The target is the transcription antitermination protein NusG from endosymbiont GvMRE of Glomus versiforme.

Target sequence: MKLNYFWYILLVRSGKEREVIVKIKNELEKTNIQEKVADLRFIPQSTKEKSLLPGYIFCHCVLDEELIQVVHTIPGVKILPEPLSPQKASEFLTLLQKAEKGEIGQKETGNFKRGELIKVIRGVYEGCQGEITEIEPEGGDLITINVNFLGRLSPVKVLVTDCLRVKKS

Starting minibinder: MSKEELRKEMKKLLDEAEELKKSGKKVSESDLISLMIEAHKVYLESDDDEEIEELFDEIYNIVMEIRARQMRQ

The predicted pose of the binder on its target:
């Protein structure tokens, strides 16, 4: 067994995560390289809340050209070839454990305002800070913030329940 | 964003990918990953738009070509 397993991100269509995992597993067995993949996970949507990471699959694997070719046999699936940092992998595993227990989304609901600096405390963006640029109307729980994610400043939507206010400096 | 605005955004990302490829310069892994994440966000917001999916596939092919080329150097 090869011991250099890292967590990688697969990009897929929202709602197709389970289907893609099944297809990958079937192709791995067909090509007899199942040992290269230790785990395939995603954050499921629950009946209480929408998925926080739609269209992402996390793959614990030894990524080489042979595995990349397996992924490429599946239409609409892309693999980011750089592994998650140990910190980001740990954050994902914590989020996954909470999702499996049904605990996601049970934090305070803020009355955030445009221009406030917030810190994301859950999800793929956990640890990022950003200024709120857009807030959904009452009845929605999403805000848009500009964060540095994977090396690029970009607007992202996050749940208000995943955020805490950062004091003004 | 409307589907038209999303198509324009994806075309901008494709143009960026093409410029990186043409330059022949070394591109950091983080810049390649960021481009992919931005394209994926447009793709997810588009809700099964076929043109956007084709553009995303093109971006991915370019990113993987750049990475493969840089690994040989």
């Amino acid at each position: 067994m090869k011991l250099n397993y890292f967590w990688y991100i697969l990009l897929v269509r929202s709602g197709k995560e389970r289907e893609v995992i099944v297809k990958i597993k079937n192709e791995l067995e067909k090509t007899n390289i199942q040992e290269k993949v230790a785990d395939l996970r995603f954050i499921p949507q629950s009946t209480k809340e929408k998925s926080l990471l739609p269209g992402y699959i996390f793959c614990h694997c030894v990524l080489d050209e042979e595995l990349i070719q397996v992924v490429h046999t599946i239409p609409g699936v892309k693999i980011l070839p750089e592994p998650l940092s140990p910190q980001k992998a740990s954050e994902f595993l914590t989020l996954l454990q909470k999702a499996e227990k049904g605990e996601i989304g049970q934090k305070e609901t803020g009355n955030f305002k445009r221009g406030e600096l917030i810190k994301v405390i859950r999800g793929v963006y956990e640890g990022c800070q950003g200024e709120i640029t857009e807030i959904e109307p009452e009845g929605g729980d999403l805000i848009t913030i500009n964060v540095n994610f994977l090396g690029r400043l970009s607007p992202v939507k996050v749940l208000v329940t995943d955020c805490l206010r950062v004091k003004k400096s | 964003m409307s589907k038209e605005e999303l198509r324009k955004e994806m075309k901008k990302l494709l143009d960026e990918a093409e410029e990186l490829k043409k330059s022949g310069k070394k591109v950091s892994e983080s810049d390649l990953i960021s481009l992919m994440i931005e394209a994926h966000k447009v793709y997810l917001e588009s809700d099964d738009d076929e043109e956007i999916e084709e553009l995303f596939d093109e971006i991915y092919n370019i990113v993987m070509e750049i990475r493969a080329r840089q690994m040989r150097q």

Every structure and binding verdict here comes from a computed prediction of the interface, not from a measurement.

The first mutant carried M1P, and predicted binding was improved. Neither methionine nor proline made lasting contact with the target from the binder's N-terminus. Elsewhere, binder Tyr43 gained a backbone hydrogen bond to target Arg13, while binder Asp48 lost its salt bridge to that arginine and binder Met36 left target Lys78. These shifts offered no clear explanation, but the mutant became the parent sequence.

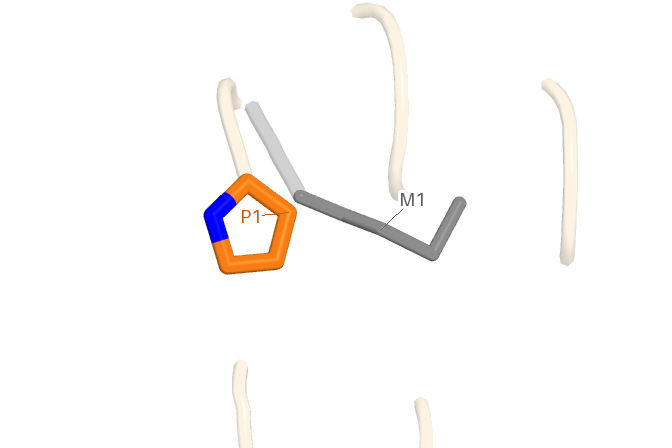
M1P has no target residue near enough to draw; in close-ups, old side chains are gray, new ones orange and target residues blue. Each close-up shows one of several predicted models, with close polar atoms joined by dashes; the description keeps to bonds found in a majority of the models.

Combining M36I, F56Y and R67Y reduced predicted binding. Binder Met36 had reached both Leu11 and Leu80 of the target, whereas the shorter, branched isoleucine reached only Leu80. Binder Tyr56 still lay against target Lys78, and binder Tyr67 added a hydrogen bond to target Glu82. That bond may not have made up for poorer packing along the binder's second helix, where Ile37 and His40 both lost target Tyr56.

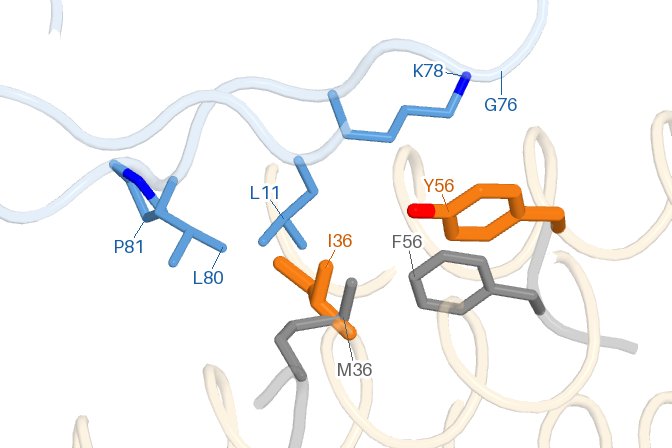
M36I and F56Y near target Leu11, Lys78 and Leu80.

With L44F, D48S and E53K, predicted binding was sharply reduced, and the binder could not be placed reliably. In the parent sequence, Leu44 had rested on target Arg13 and Ser14, and Glu53 had formed a salt bridge with Arg13. Replacing that partner with a positive charge while removing another nearby acid probably made the arginine harder to accommodate.

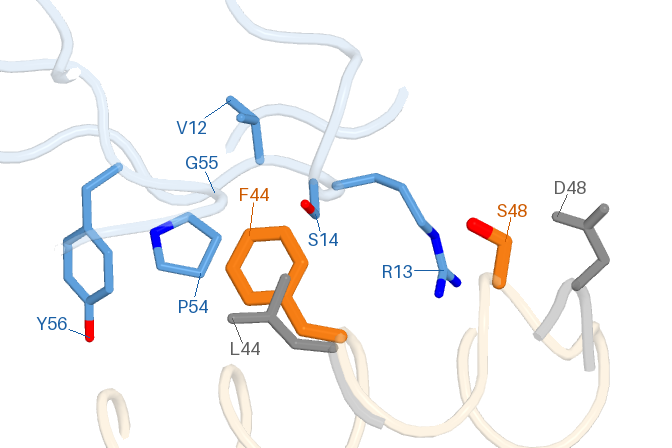
L44F and D48S, overlaid on the parent's pose, near target Arg13 and Ser14.

L44D, S46Y and R67Y left predicted binding essentially unchanged. Binder Asp44 hydrogen-bonded to the side chain and backbone of target Ser14, binder Tyr46 kept a backbone bond to target Arg13, and binder Tyr67 bonded to target Pro81 and Glu82. Weaker contact with target Gly55 and Tyr56 may have offset these gains. The parent sequence was kept.

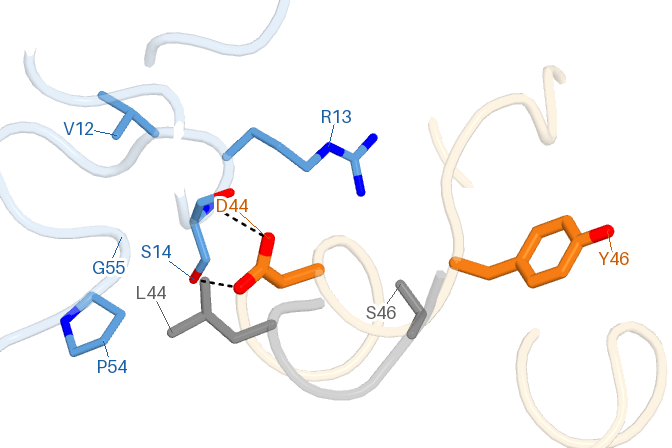
L44D and S46Y beside target Val12, Arg13 and Ser14.

Predicted binding was reduced by K22A, S46D and F56Y. Binder position 22 lay away from the interface, and the new Tyr56 kept phenylalanine's contact with target Lys78. Binder Asp46, however, lacked serine's backbone bond to target Arg13, and binder His40 lost its bond to the backbone of target Val12, suggesting a less well seated second helix.

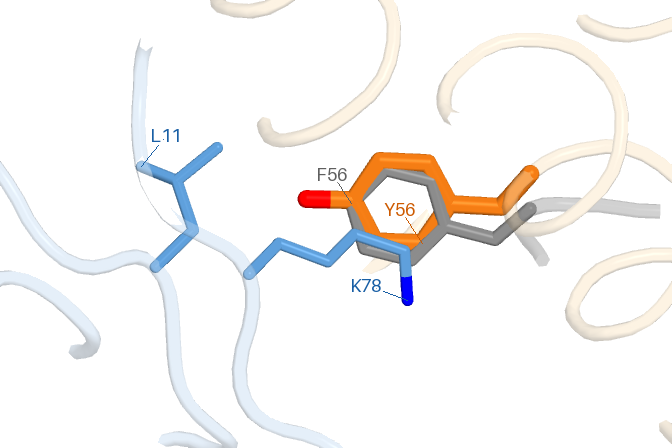
F56Y with target Leu11 and Lys78.

D47P made no appreciable difference to predicted binding and was not retained. Aspartate and proline alike only grazed target Arg13, so this binder loop position apparently needed neither its charge nor a flexible backbone.

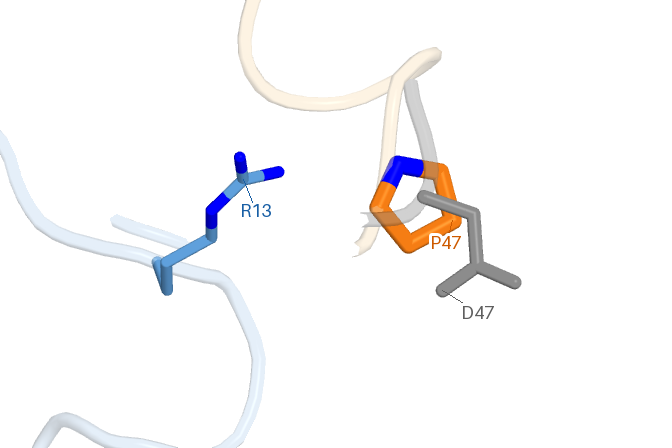
D47P near target Arg13.

The mutant with Y43H, S46N and E53K showed greatly reduced predicted binding. All three original binder residues had engaged target Arg13, Tyr43 through packing and a backbone bond, Ser46 through its backbone, and Glu53 through a salt bridge. None of the replacements held on to the target, and binder His40 also lost target Val12 and Gly55. Losing so much around one target loop was the likely cause.

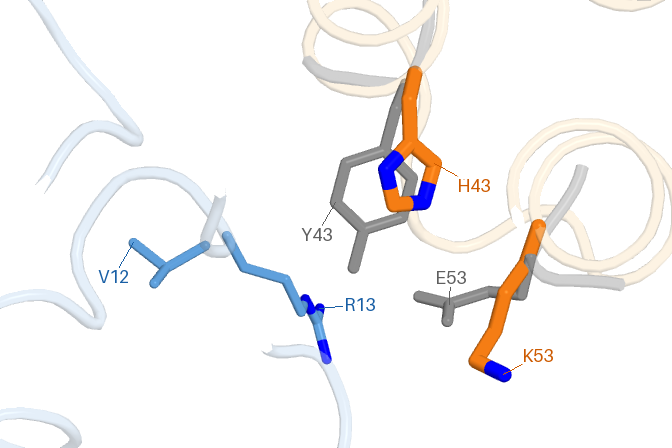
Y43H and E53K near target Val12 and Arg13.

L44I, F56A and R67F together reduced predicted binding substantially. Binder Ile44 kept target Ser14 but lost Arg13, while binder Phe67 rested on target Pro81 as arginine had. Binder Ala56 was too small to do more than brush target Lys78. Uncovering the lysine's hydrocarbon stem was plausibly costly, although this mutant did not isolate that effect.

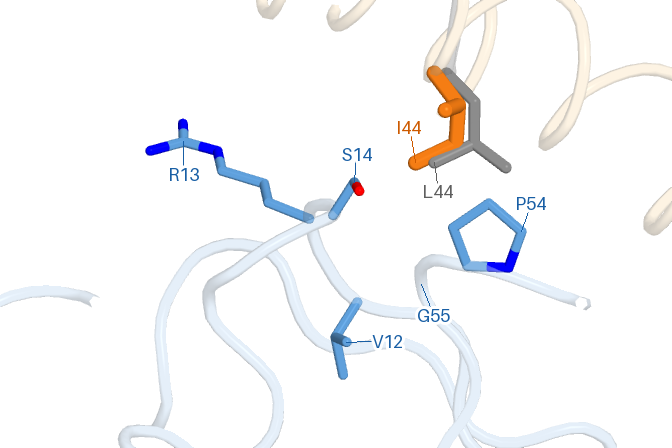
L44I beside target Arg13, Ser14 and Gly55.

For L44F, D48E and F56M, predicted binding was again much reduced. The binder shifted, with Phe44 meeting target Arg13 and Gly76 instead of Arg13 and Ser14. Binder Glu48 found no stable partner, and binder Met56 still touched target Lys78. Binder His40 lost its bonds to the backbones of target Val12 and Gly55, so the new side chains may have fitted poorly in the original pose.

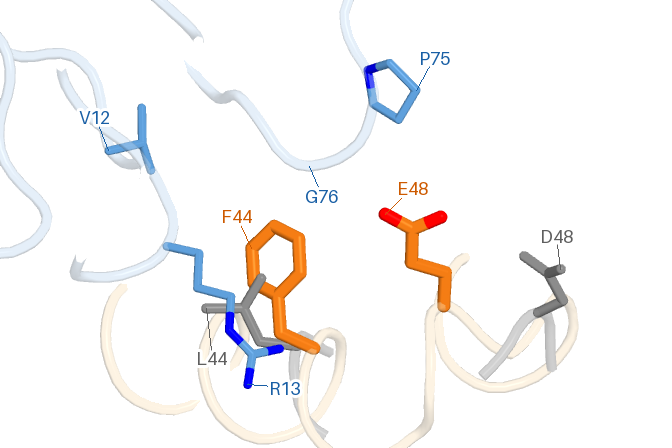
L44F and D48E near target Arg13 and Gly76, with the old binder overlaid on the new pose.

Y43W on its own left predicted binding about where it was. The larger ring preserved tyrosine's contacts with target Arg13 and spread onto Val12 and Gly76. Binder Glu53 lost its salt bridge to that arginine, perhaps cancelling the gain, and the parent sequence stayed in place.

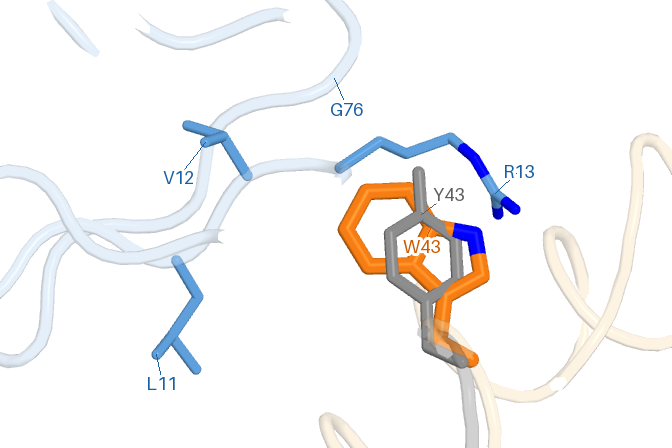
Y43W among target Leu11, Val12, Arg13 and Gly76.

I33F, D57F and R67E reduced predicted binding severely, leaving no trustworthy pose. Binder Ile33 had packed against target Glu82, and binder Asp57 had paired with target Lys78. The mutant removed that salt bridge and put an acid at binder position 67, near target Glu82. Both changes could have been electrostatically unfavorable.

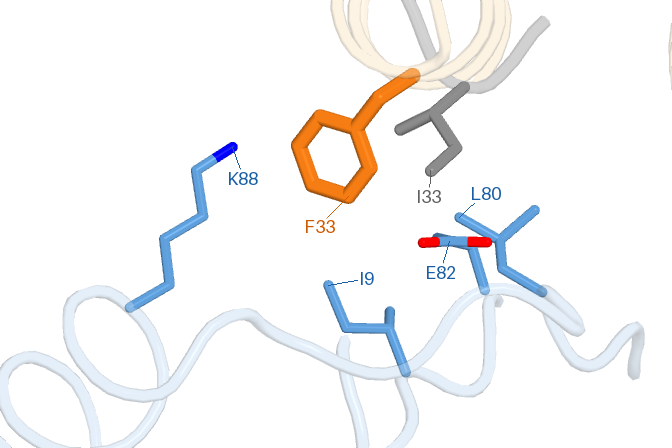
I33F near target Ile9, Leu80 and Glu82.

Predicted binding was practically unchanged by R67Y alone. Binder Tyr67 retained arginine's contact with target Pro81 and extended to Glu82, so a positive charge seemed dispensable here. The change was not kept, but it suggested that the earlier loss with M36I, F56Y and R67Y owed more to the other two changes.

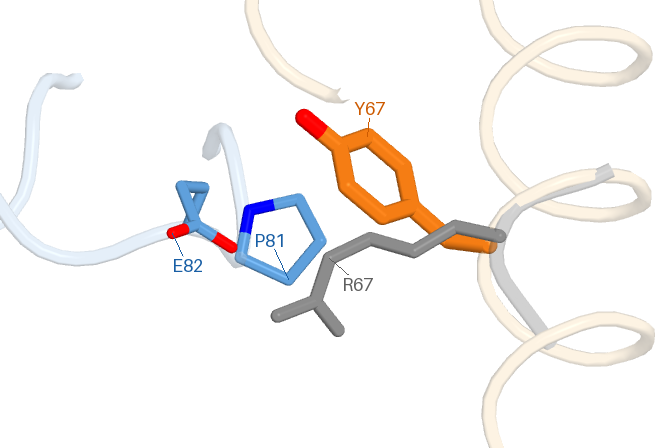
R67Y by target Pro81 and Glu82, with the old binder overlaid on the new pose.

A mutant bearing I33K, D47G and D57N had reduced predicted binding. Binder Lys33 gave up isoleucine's contact with target Glu82 and only skimmed Ile9 and Leu80. Binder Asn57 offered target Lys78 a neutral hydrogen bond in place of a salt bridge. These losses apparently outweighed the gains, which included a backbone bond from binder Gly47 to target Arg13.

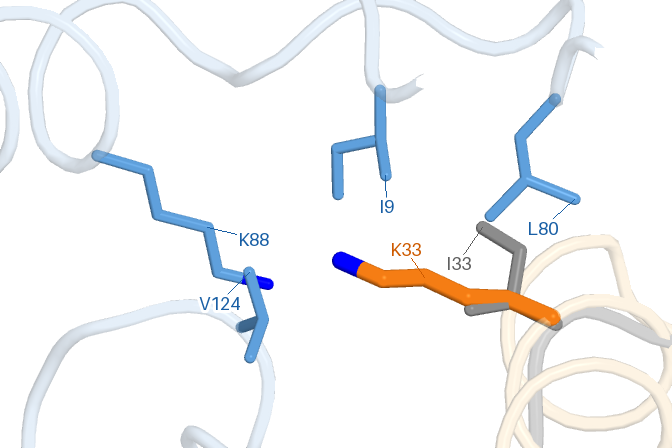
I33K near target Ile9 and Leu80, with the old binder overlaid on the new pose.

With Y43W, Y60E and R67H, predicted binding was improved, and this mutant became the parent sequence. Binder Trp43 covered target Val12, Arg13, Gly76 and Lys78. Binder Glu60 preserved tyrosine's hydrogen bonds to target His72 and the Ile79 backbone while placing a negative charge near Lys78, and binder His67 touched both target Pro81 and Glu82.

The binder's salt bridges also rearranged, with Glu53 switching to target Lys78 and Asp48 taking up target Arg13. Giving both basic residues acidic partners may have helped. Since Y43W alone had been neutral, the gain seemed to need at least one of the other changes.

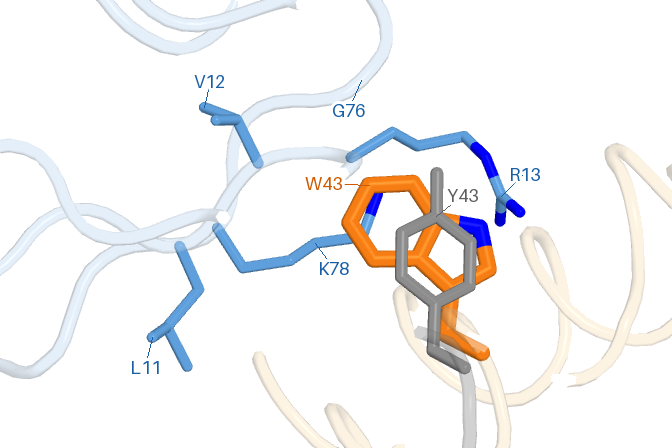
Y43W with target Val12, Arg13, Gly76 and Lys78.

The single change F56L greatly reduced predicted binding, and no dependable pose emerged. Binder Phe56 had lain against target Lys78. Leucine is also hydrophobic, but it is smaller and lacks a flat ring, so shape probably mattered here. This fitted the losses in the mutants containing F56A and F56M.

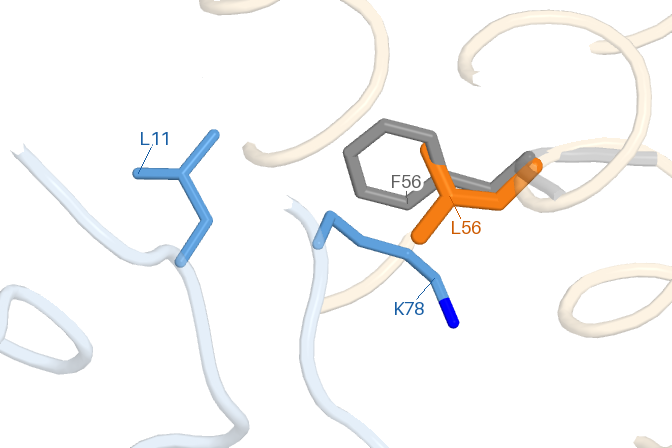
F56L, overlaid on the parent's pose, near target Leu11 and Lys78.

Predicted binding was also steeply reduced with D47R, E53R and F56Y, and the binder's position became uncertain. Binder Glu53 had bonded to the backbone of target Gly76 and paired with Lys78. The new arginines would have brought positive charge toward target Lys78 and Arg13, probably causing repulsion. The tyrosine's contribution could not be separated.

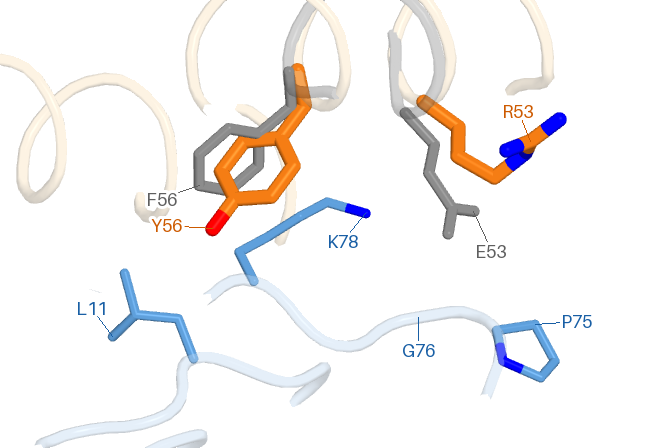
E53R and F56Y, overlaid on the parent's pose, near target Gly76 and Lys78.

S46A left predicted binding effectively unchanged and was not carried forward. In this parent sequence, Ser46 made only glancing contact with target Arg13, so little was apparently lost when alanine made none.

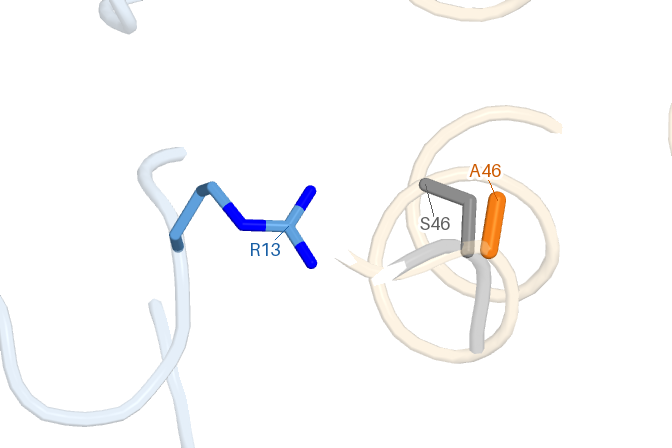
S46A near target Arg13.

After M36I, W43Y and E60Y, predicted binding was reduced. Binder Ile36 again fell short of target Leu11, binder Tyr43 retained only Arg13 of tryptophan's partners, and binder Tyr60 did not bond to target His72. The salt bridge between binder Glu53 and target Lys78 also disappeared. The result was consistent with a benefit from Trp43 and Glu60, although M36I could have contributed to the loss.

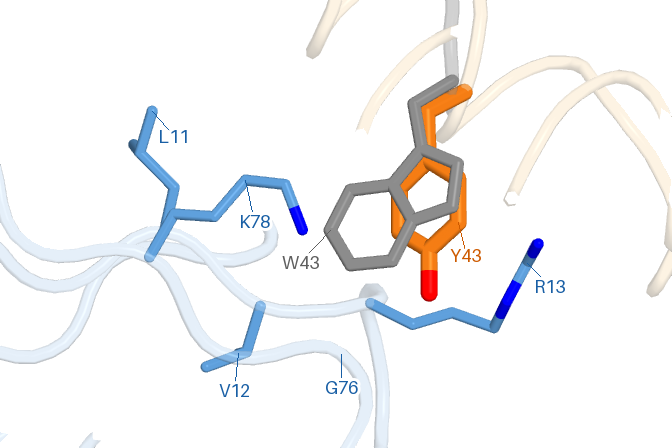
W43Y among target Val12, Arg13, Gly76 and Lys78.

The best design carried M1P, Y43W, Y60E and R67H. Its modelled interface was confident, and its predicted binding was greatly improved over the starting design.

Final sequence: PSKEELRKEMKKLLDEAEELKKSGKKVSESDLISLMIEAHKVWLESDDDEEIEELFDEIENIVMEIHARQMRQ

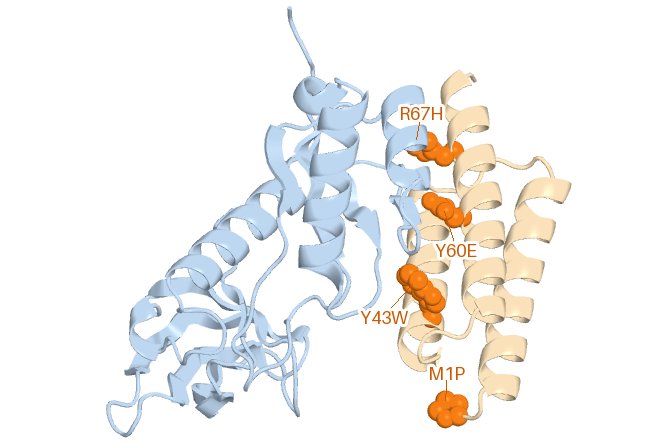
The final complex, with the target pale blue, the binder pale orange and side chains that differ from the start as orange spheres.

For this target, the predictions favored a binder that met Arg13 and Lys78 with both acids and aromatic rings. Binder Asp48 paired with the arginine, and Glu53 and Asp57 with the lysine, while Trp43 spanned both and Phe56 lay along the lysine. Beside these, the favored side chains on the binder's second helix were hydrophobic Ile33 and Ile37, a long Met36 reaching target Leu11 and Leu80, His40 bonding to the target Val12 backbone, and Leu44 against target Arg13 and Ser14. On the third helix, Glu60 bonded to target His72 and Ile79, while Val63, Met64 and His67 gathered around target Pro81. Binder positions 46, 47 and 67 tolerated some variation.

The clearest change to avoid was replacing binder Phe56 with leucine, and every other mutant that altered this residue also had reduced predicted binding. On evidence from combined changes only, the predictions also disfavored a positive charge at binder position 53, loss of the acid at 57, isoleucine at 36 and phenylalanine at 44.